# Side-chain replacements in a nanobody against holo-[acyl-carrier-protein] synthase

The target, holo-[acyl-carrier-protein] synthase from Micrococcales: MIRGIGIDVVNIERFAETIRRTPALVGRLFTAKESEGLTARSLAARFAAKEALAKALGAPGGLAWHDAVIEGGRGEPPVIRLTGTCADRAAQLGATRWHVSLTHDEPVAQAVVILEG

The starting binder, a nanobody of 124 residues: QVQLVESGGGLVQAGGSLRLSCAASERTLSIYTMGWFRQAPGKEREFVAAINWSNGNTDYADSVKGRFTISRDNNKNTISLQMNSLKPEDTAVYYCAATQFAMGLRDEDIYQHWGQGTQVTVSS

A model of the two together, with the target as the first chain:
């Protein structure tokens, strides 16, 4: 059963401007491992994934950025690993599996998240 | 270019109520989460409440849960903060803010647009 669905679209240049203006935001949005070596385009797509996840969870507030870690890439399908606040919320919704898909085509990056349970 | 204008601040006695409003200049609030922050003299600005415009989901700081209610009005392009059972500790300048982010809503650094603030003073 689908327990949630979320989609997000991120303007890549506006995202890059935001993190350039507030560099500390990168560490707030991503773990060091998540952000290491990634371009602004790649970070924008992963940000879209975290945002799509938050929407799939019902955007309840209180969700921590590092509790939703995007793994994979470079020929591997991306996956989301949930812990803490995000895992707790997924459990409240009866979700036991989740799926993510990412894409980008200038000027935007997009992500969709589906929760199943 | 979103402009936010707060109103409804004032002086009220402890135990009283006050309703703040925030009007937005943009018609496309559906992509935003709207929030209220407050800053007391000599203190850091702190999160009060937020509402996701599209689905109506809310979040509240622990210090205001049960006393404050955030709401939205699609027709007037506004959000409101109903503040009941006010305490002297609620005295602050209250700011309306908006963000396109759905996560991290208690972090003021993600809010992209801010109003100029409205003073709320709660006397003992």

Residues are numbered sequentially along each chain, without an antibody scheme. The site combined a target loop, Gly58 to Ala64, with helices bearing Arg28, Glu51, Ala54 and Trp65. The nanobody's CDR2 lay against the loop, while its CDR3 reached both the loop and the helices. All structures and binding effects here were computed, and none of these nanobodies was made or assayed.

## 1. N55V

Asn55 in CDR2 only grazed target Gly58 and Ala59. Its replacement by valine was predicted to be damaging relative to the starting design. The mutant could not be placed reliably on the target, so a need for a polar amide beside this loop was only an inference.

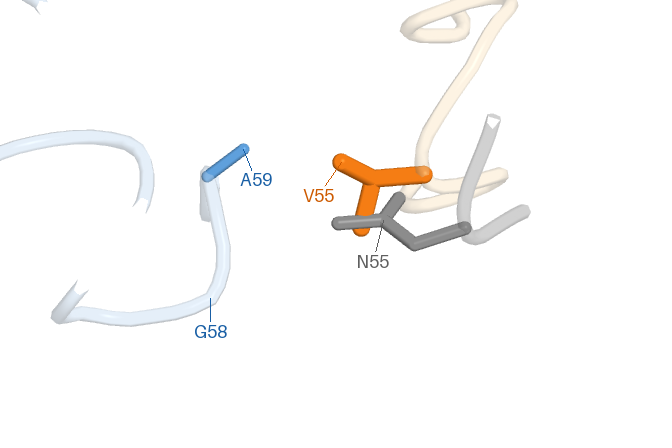
N55V beside target Gly58 and Ala59, with the old side chain in gray, the new one in orange and target residues in blue. In every panel, a dashed line is a polar contact in that particular model; only those that persist from model to model count as bonds in the text.

## 2. T58Q

The binder's Thr58, in CDR2, had no lasting contact with the target. Glutamine was predicted to be tolerated, with no clear gain, and the starting design remained the running best. The longer side chain just reached target Pro60, probably too lightly to matter.

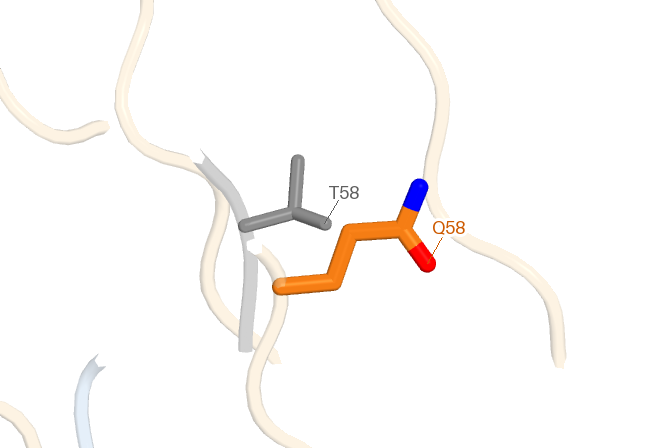
T58Q, with no target residue near enough to be drawn.

## 3. N57W

Asn57 of CDR2 formed a hydrogen bond to the backbone of target Gly58. Tryptophan was computed to be about neutral and was not kept. Its ring lay against target Ala59, Pro60 and Gly61, and this packing may have offset the missing bond.

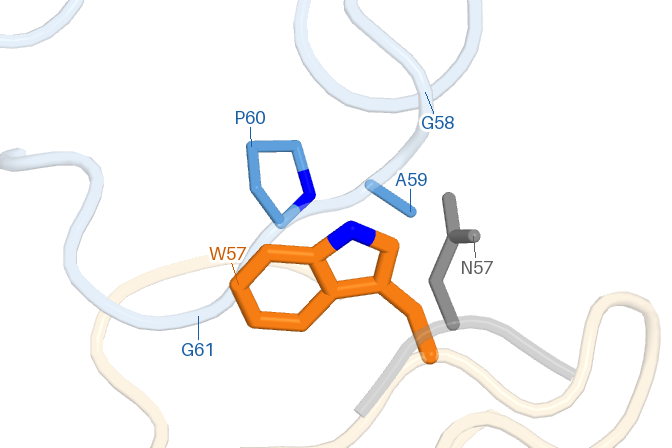
N57W with the target loop from Gly58 to Gly61.

## 4. Q100L/D107N

In CDR3, Gln100 brushed target Arg14 and Glu51, while Asp107 formed a salt bridge with target Arg28. Leucine and asparagine at these positions were together predicted to be harmful. No dependable binding geometry emerged. Neutralizing the aspartate was a plausible cause, but its effect could not be separated from that of the leucine.

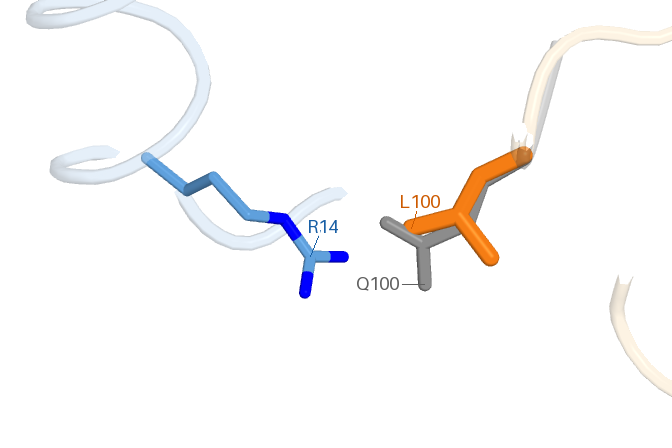
Q100L with target Arg14.

## 5. F101A

Phe101 of CDR3 rested against two aromatic target residues, Phe47 and Trp65. Cutting it back to alanine was predicted to be strongly advantageous, and this mutant became the running best.

Ala101 itself made only glancing contact with target Glu51. In CDR2, however, Asn55 gained a hydrogen bond to the backbone of target Ala59, and Asn57 settled against target Pro60. The bulky ring may have kept the rest of the nanobody from seating well, despite its own contacts.

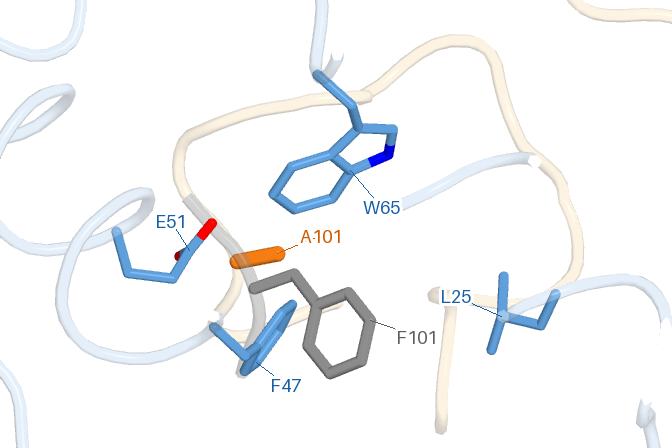
F101A with target Leu25, Phe47, Glu51 and Trp65.

## 6. N52Y/I110F

Asn52 of CDR2 skimmed target Ala59, and Ile110 of CDR3 leaned on target Trp65. Making both aromatic was computed to be unfavorable.

Tyr52 packed against target Ala59, Phe110 reached target Leu25, Leu29 and Trp65, and binder Asp59 and Ala102 also gained contacts. Yet binder Asn55, Asn57 and Gly104 lost hydrogen bonds to the target loop's backbone. One or both rings probably shifted the fit, adding packing at the expense of polar alignment.

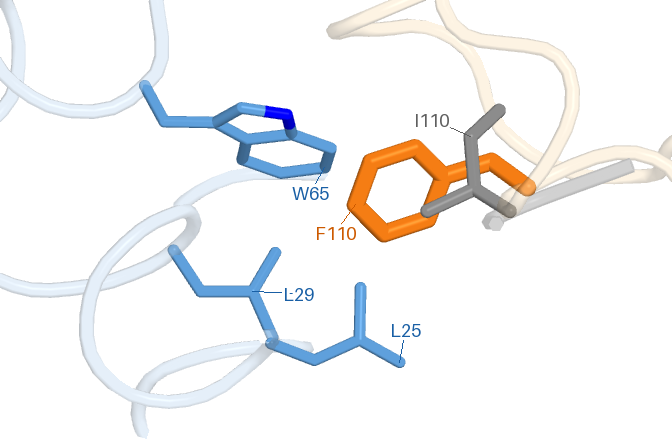
I110F with target Leu25, Leu29 and Trp65.

## 7. N57A/L105P

Binder Asn57 now hydrogen-bonded to the backbone of target Gly58 and Ala59 and lay against Pro60, while Leu105 of CDR3 grazed target Gly61. The alanine and proline pair was predicted to be damaging.

Ala57 kept only the packing, and Pro105 made no persistent contact. Binder Asn55 lost its bond to target Ala59, although binder Tyr32 and Asp109 gained packing. The missing amide, proline's restriction of the backbone, or both could have been responsible.

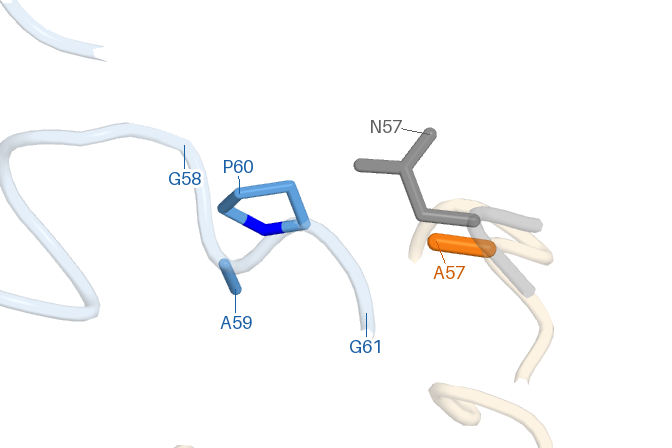
N57A with target Gly58, Ala59, Pro60 and Gly61.

## 8. D107Y

The binder's Asp107 both packed against target Arg28 and paired with its charge. Tyrosine here was predicted to be harmful. The ring lay against target Arg28 and Trp65, but the salt bridge was gone, suggesting that added surface was a poor substitute for the negative charge.

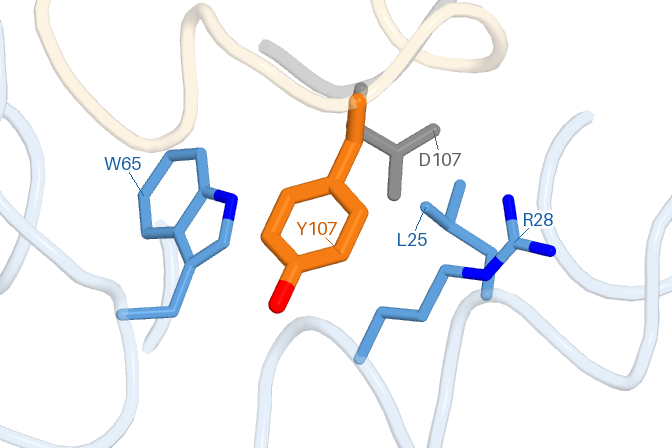
D107Y with target Leu25, Arg28 and Trp65.

## 9. A102G

Ala102 of CDR3 used its backbone to hydrogen-bond to target Glu51. Removing its methyl group was computed to be unfavorable. Glycine preserved the bond, and binder Ala101 and Met103 gained packing on target Trp65 and Leu53, respectively. The contacts therefore did not explain the result, though a more flexible loop or an unfilled space might have contributed.

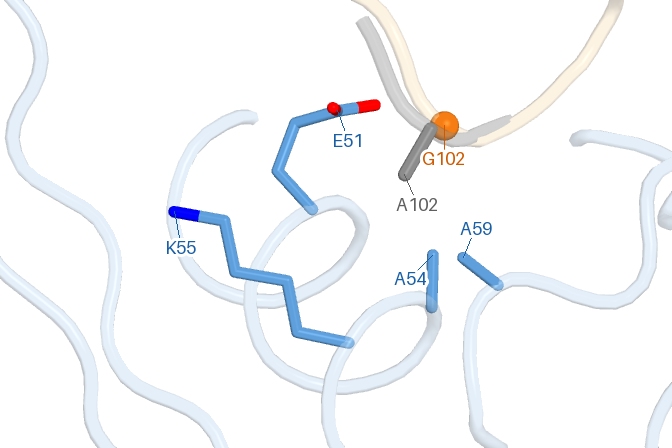
A102G with target Glu51, Ala54, Lys55 and Ala59.

## 10. M103V

Met103 of CDR3 sat among target Lys50, Ala54, Leu63, Ala64 and Trp65, with its backbone hydrogen-bonded to Glu51. Valine was predicted to be severely damaging. The resulting complex was too uncertain for contacts to be assigned. A short, branched side chain presumably could not fill the pocket that the long, flexible methionine had occupied.

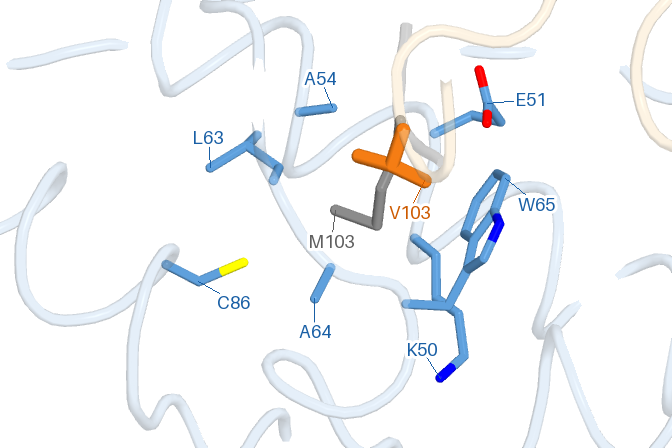
M103V amid target residues including Lys50, Glu51, Ala54, Leu63 and Trp65.

## 11. A102W

Binder Ala102, with its backbone bond to target Glu51, was next exchanged for tryptophan. This replacement was computed to be highly unfavorable. The bond survived and the indole pressed against target Glu51, Lys55 and Ala59, but binder Asn55 lost its hydrogen bond to the backbone of target Gly58. The ring was probably too large, disturbing the fit of CDR2.

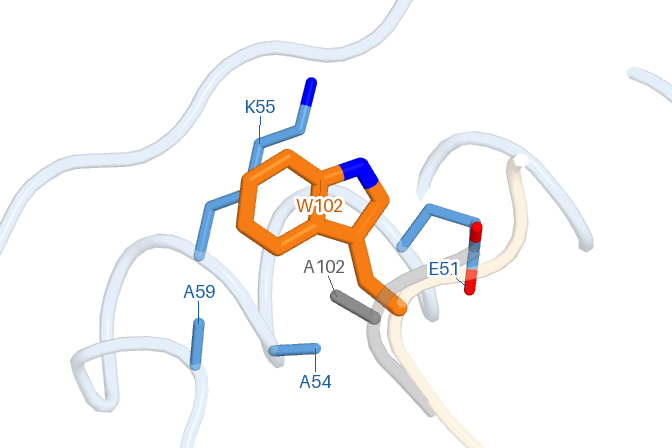
A102W with target Glu51, Ala54, Lys55 and Ala59.

## 12. A102V/R106S

Valine replaced the same alanine beside target Glu51, and serine replaced Arg106, a CDR3 residue without a regular target partner. The combination was predicted to be helpful, and both replacements joined F101A in the running best.

Val102 kept the backbone bond and nestled against target Ala54, Lys55 and Ala59, while Ser106 found no stable contact. Binder Asp59 gained a hydrogen bond to the backbone of target Gly62, and binder Asp109 gained packing on target Thr22 and Leu25. Binder Asp107 lost its packing on target Arg28 but kept the salt bridge. Valine plausibly filled a space too small for tryptophan, although removing the arginine's positive charge may also have helped; neither replacement was tried alone.

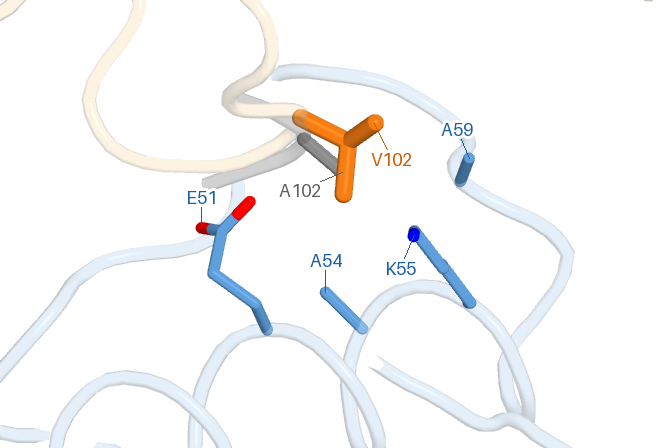
A102V with target Glu51, Ala54, Lys55 and Ala59.

## 13. D109E

Asp109 of CDR3 lay against target Thr22 and Leu25 and formed a salt bridge with Arg28. Lengthening it to glutamate was predicted to be harmful. The same contacts persisted and so offered no explanation. The extra methylene may have made the side chain more costly to hold in position.

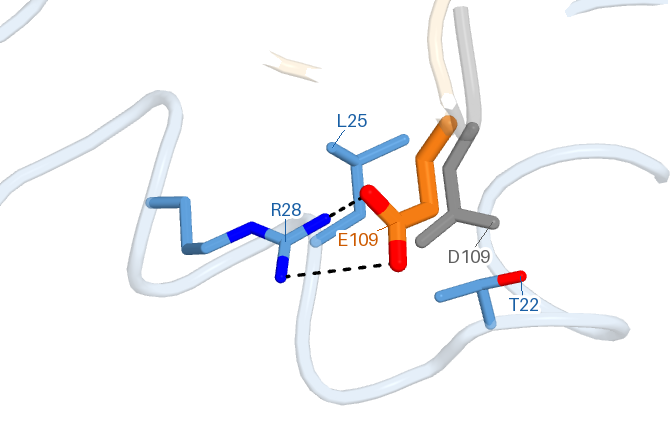
D109E with target Thr22, Leu25 and Arg28.

## 14. I110L/Q112R

In CDR3, Ile110 rested on target Trp65, and Gln112 lightly met target Arg14. Introducing leucine and arginine was computed to be unfavorable.

Leu110 contacted target Phe47 and Trp65, and binder Asp107 and Asp109 gained hydrogen bonds to target Trp65 and Thr22, respectively. Arg112, however, lay against the similarly charged target Arg14. Repulsion may have outweighed the gains, though a cost from leucine could not be excluded.

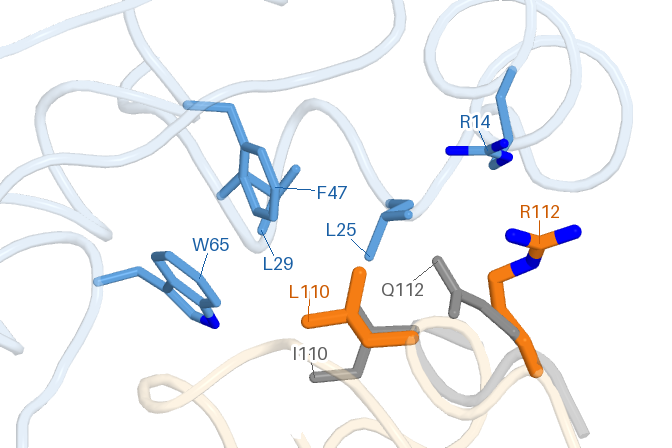
I110L/Q112R with target Arg14, Leu25, Leu29, Phe47 and Trp65.

## 15. D107V

Binder Asp107 still held its salt bridge to target Arg28. Valine in its place was predicted to be damaging. It only brushed target Leu25, Arg28 and Trp65, and binder Asn57 lost its bond to the backbone of target Gly58. As with tyrosine, and possibly asparagine, the likely cost was the missing charge.

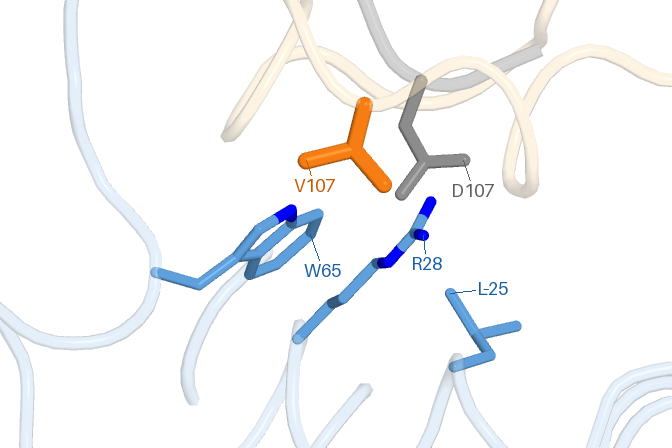
D107V with target Leu25, Arg28 and Trp65.

## 16. D59R

Asp59 of CDR2 hydrogen-bonded to the backbone of target Gly62. Reversing its charge was predicted to be harmless but no improvement, so the running best stood. Arginine skimmed target Gly61 and Gly62, and binder Leu105 gained packing on target Gly61. Binder Asn55 lost its bond to target Ala59, and binder Asp109 its packing on target Leu25. The aspartate at position 59 thus seemed dispensable.

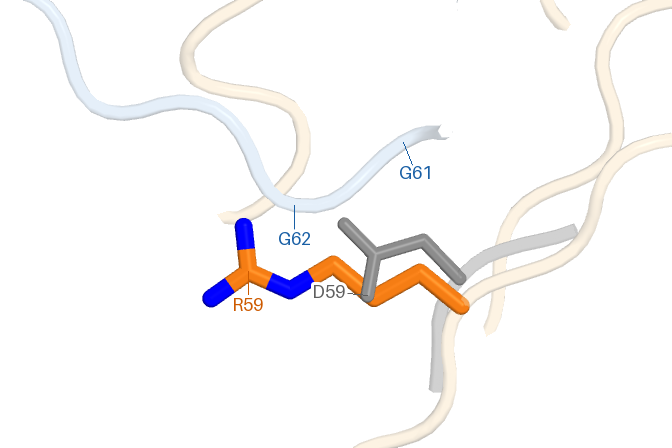
D59R with target Gly61 and Gly62.

## What the target wants from a binder

The best design overall was F101A/A102V/R106S: QVQLVESGGGLVQAGGSLRLSCAASERTLSIYTMGWFRQAPGKEREFVAAINWSNGNTDYADSVKGRFTISRDNNKNTISLQMNSLKPEDTAVYYCAATQAVMGLSDEDIYQHWGQGTQVTVSS

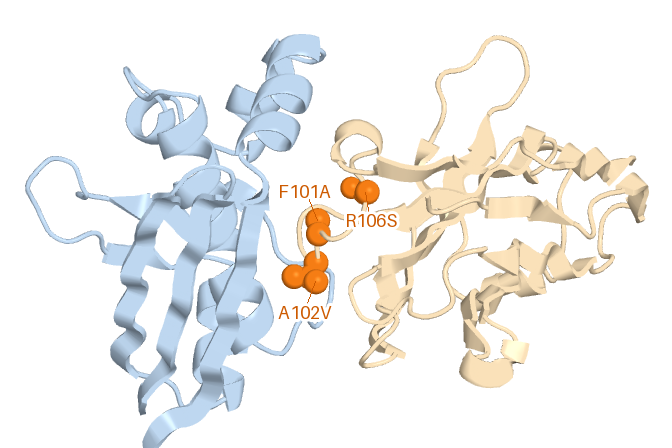
The final complex, with the target in pale blue, the binder in pale orange and the side chains of F101A/A102V/R106S as orange spheres.

Together these replacements were predicted to be strongly advantageous over the start, with an interface modelled at moderate confidence.

In the binder's CDR3, the predictions favored a long, flexible hydrophobic side chain, Met103, among target Lys50, Ala54, Leu63 and Trp65, with the backbone of binder positions 102 and 103 bonded to target Glu51. They preferred a small residue at 101 and a modest aliphatic one at 102, where valine was assessed only alongside Ser106. They also favored aspartates at 107 and 109 facing target Arg28. Binder Ile110 remained on target Trp65, though its alternatives appeared only in double mutants.

In CDR2, the favored design used the amides of Asn55 and Asn57 to engage the backbone of target Gly58 and Ala59. Tryptophan at 57 was tolerated in the starting design, and binder positions 58 and 59 also accepted change.

The predictions argued against phenylalanine at 101, glycine or tryptophan at 102, valine at 55 or 103, loss of charge at 107, a longer acid at 109 and, less certainly, a positive charge beside target Arg14. Added packing alone was a poor guide to predicted binding, especially when hydrogen bonds to the target loop were lost in exchange.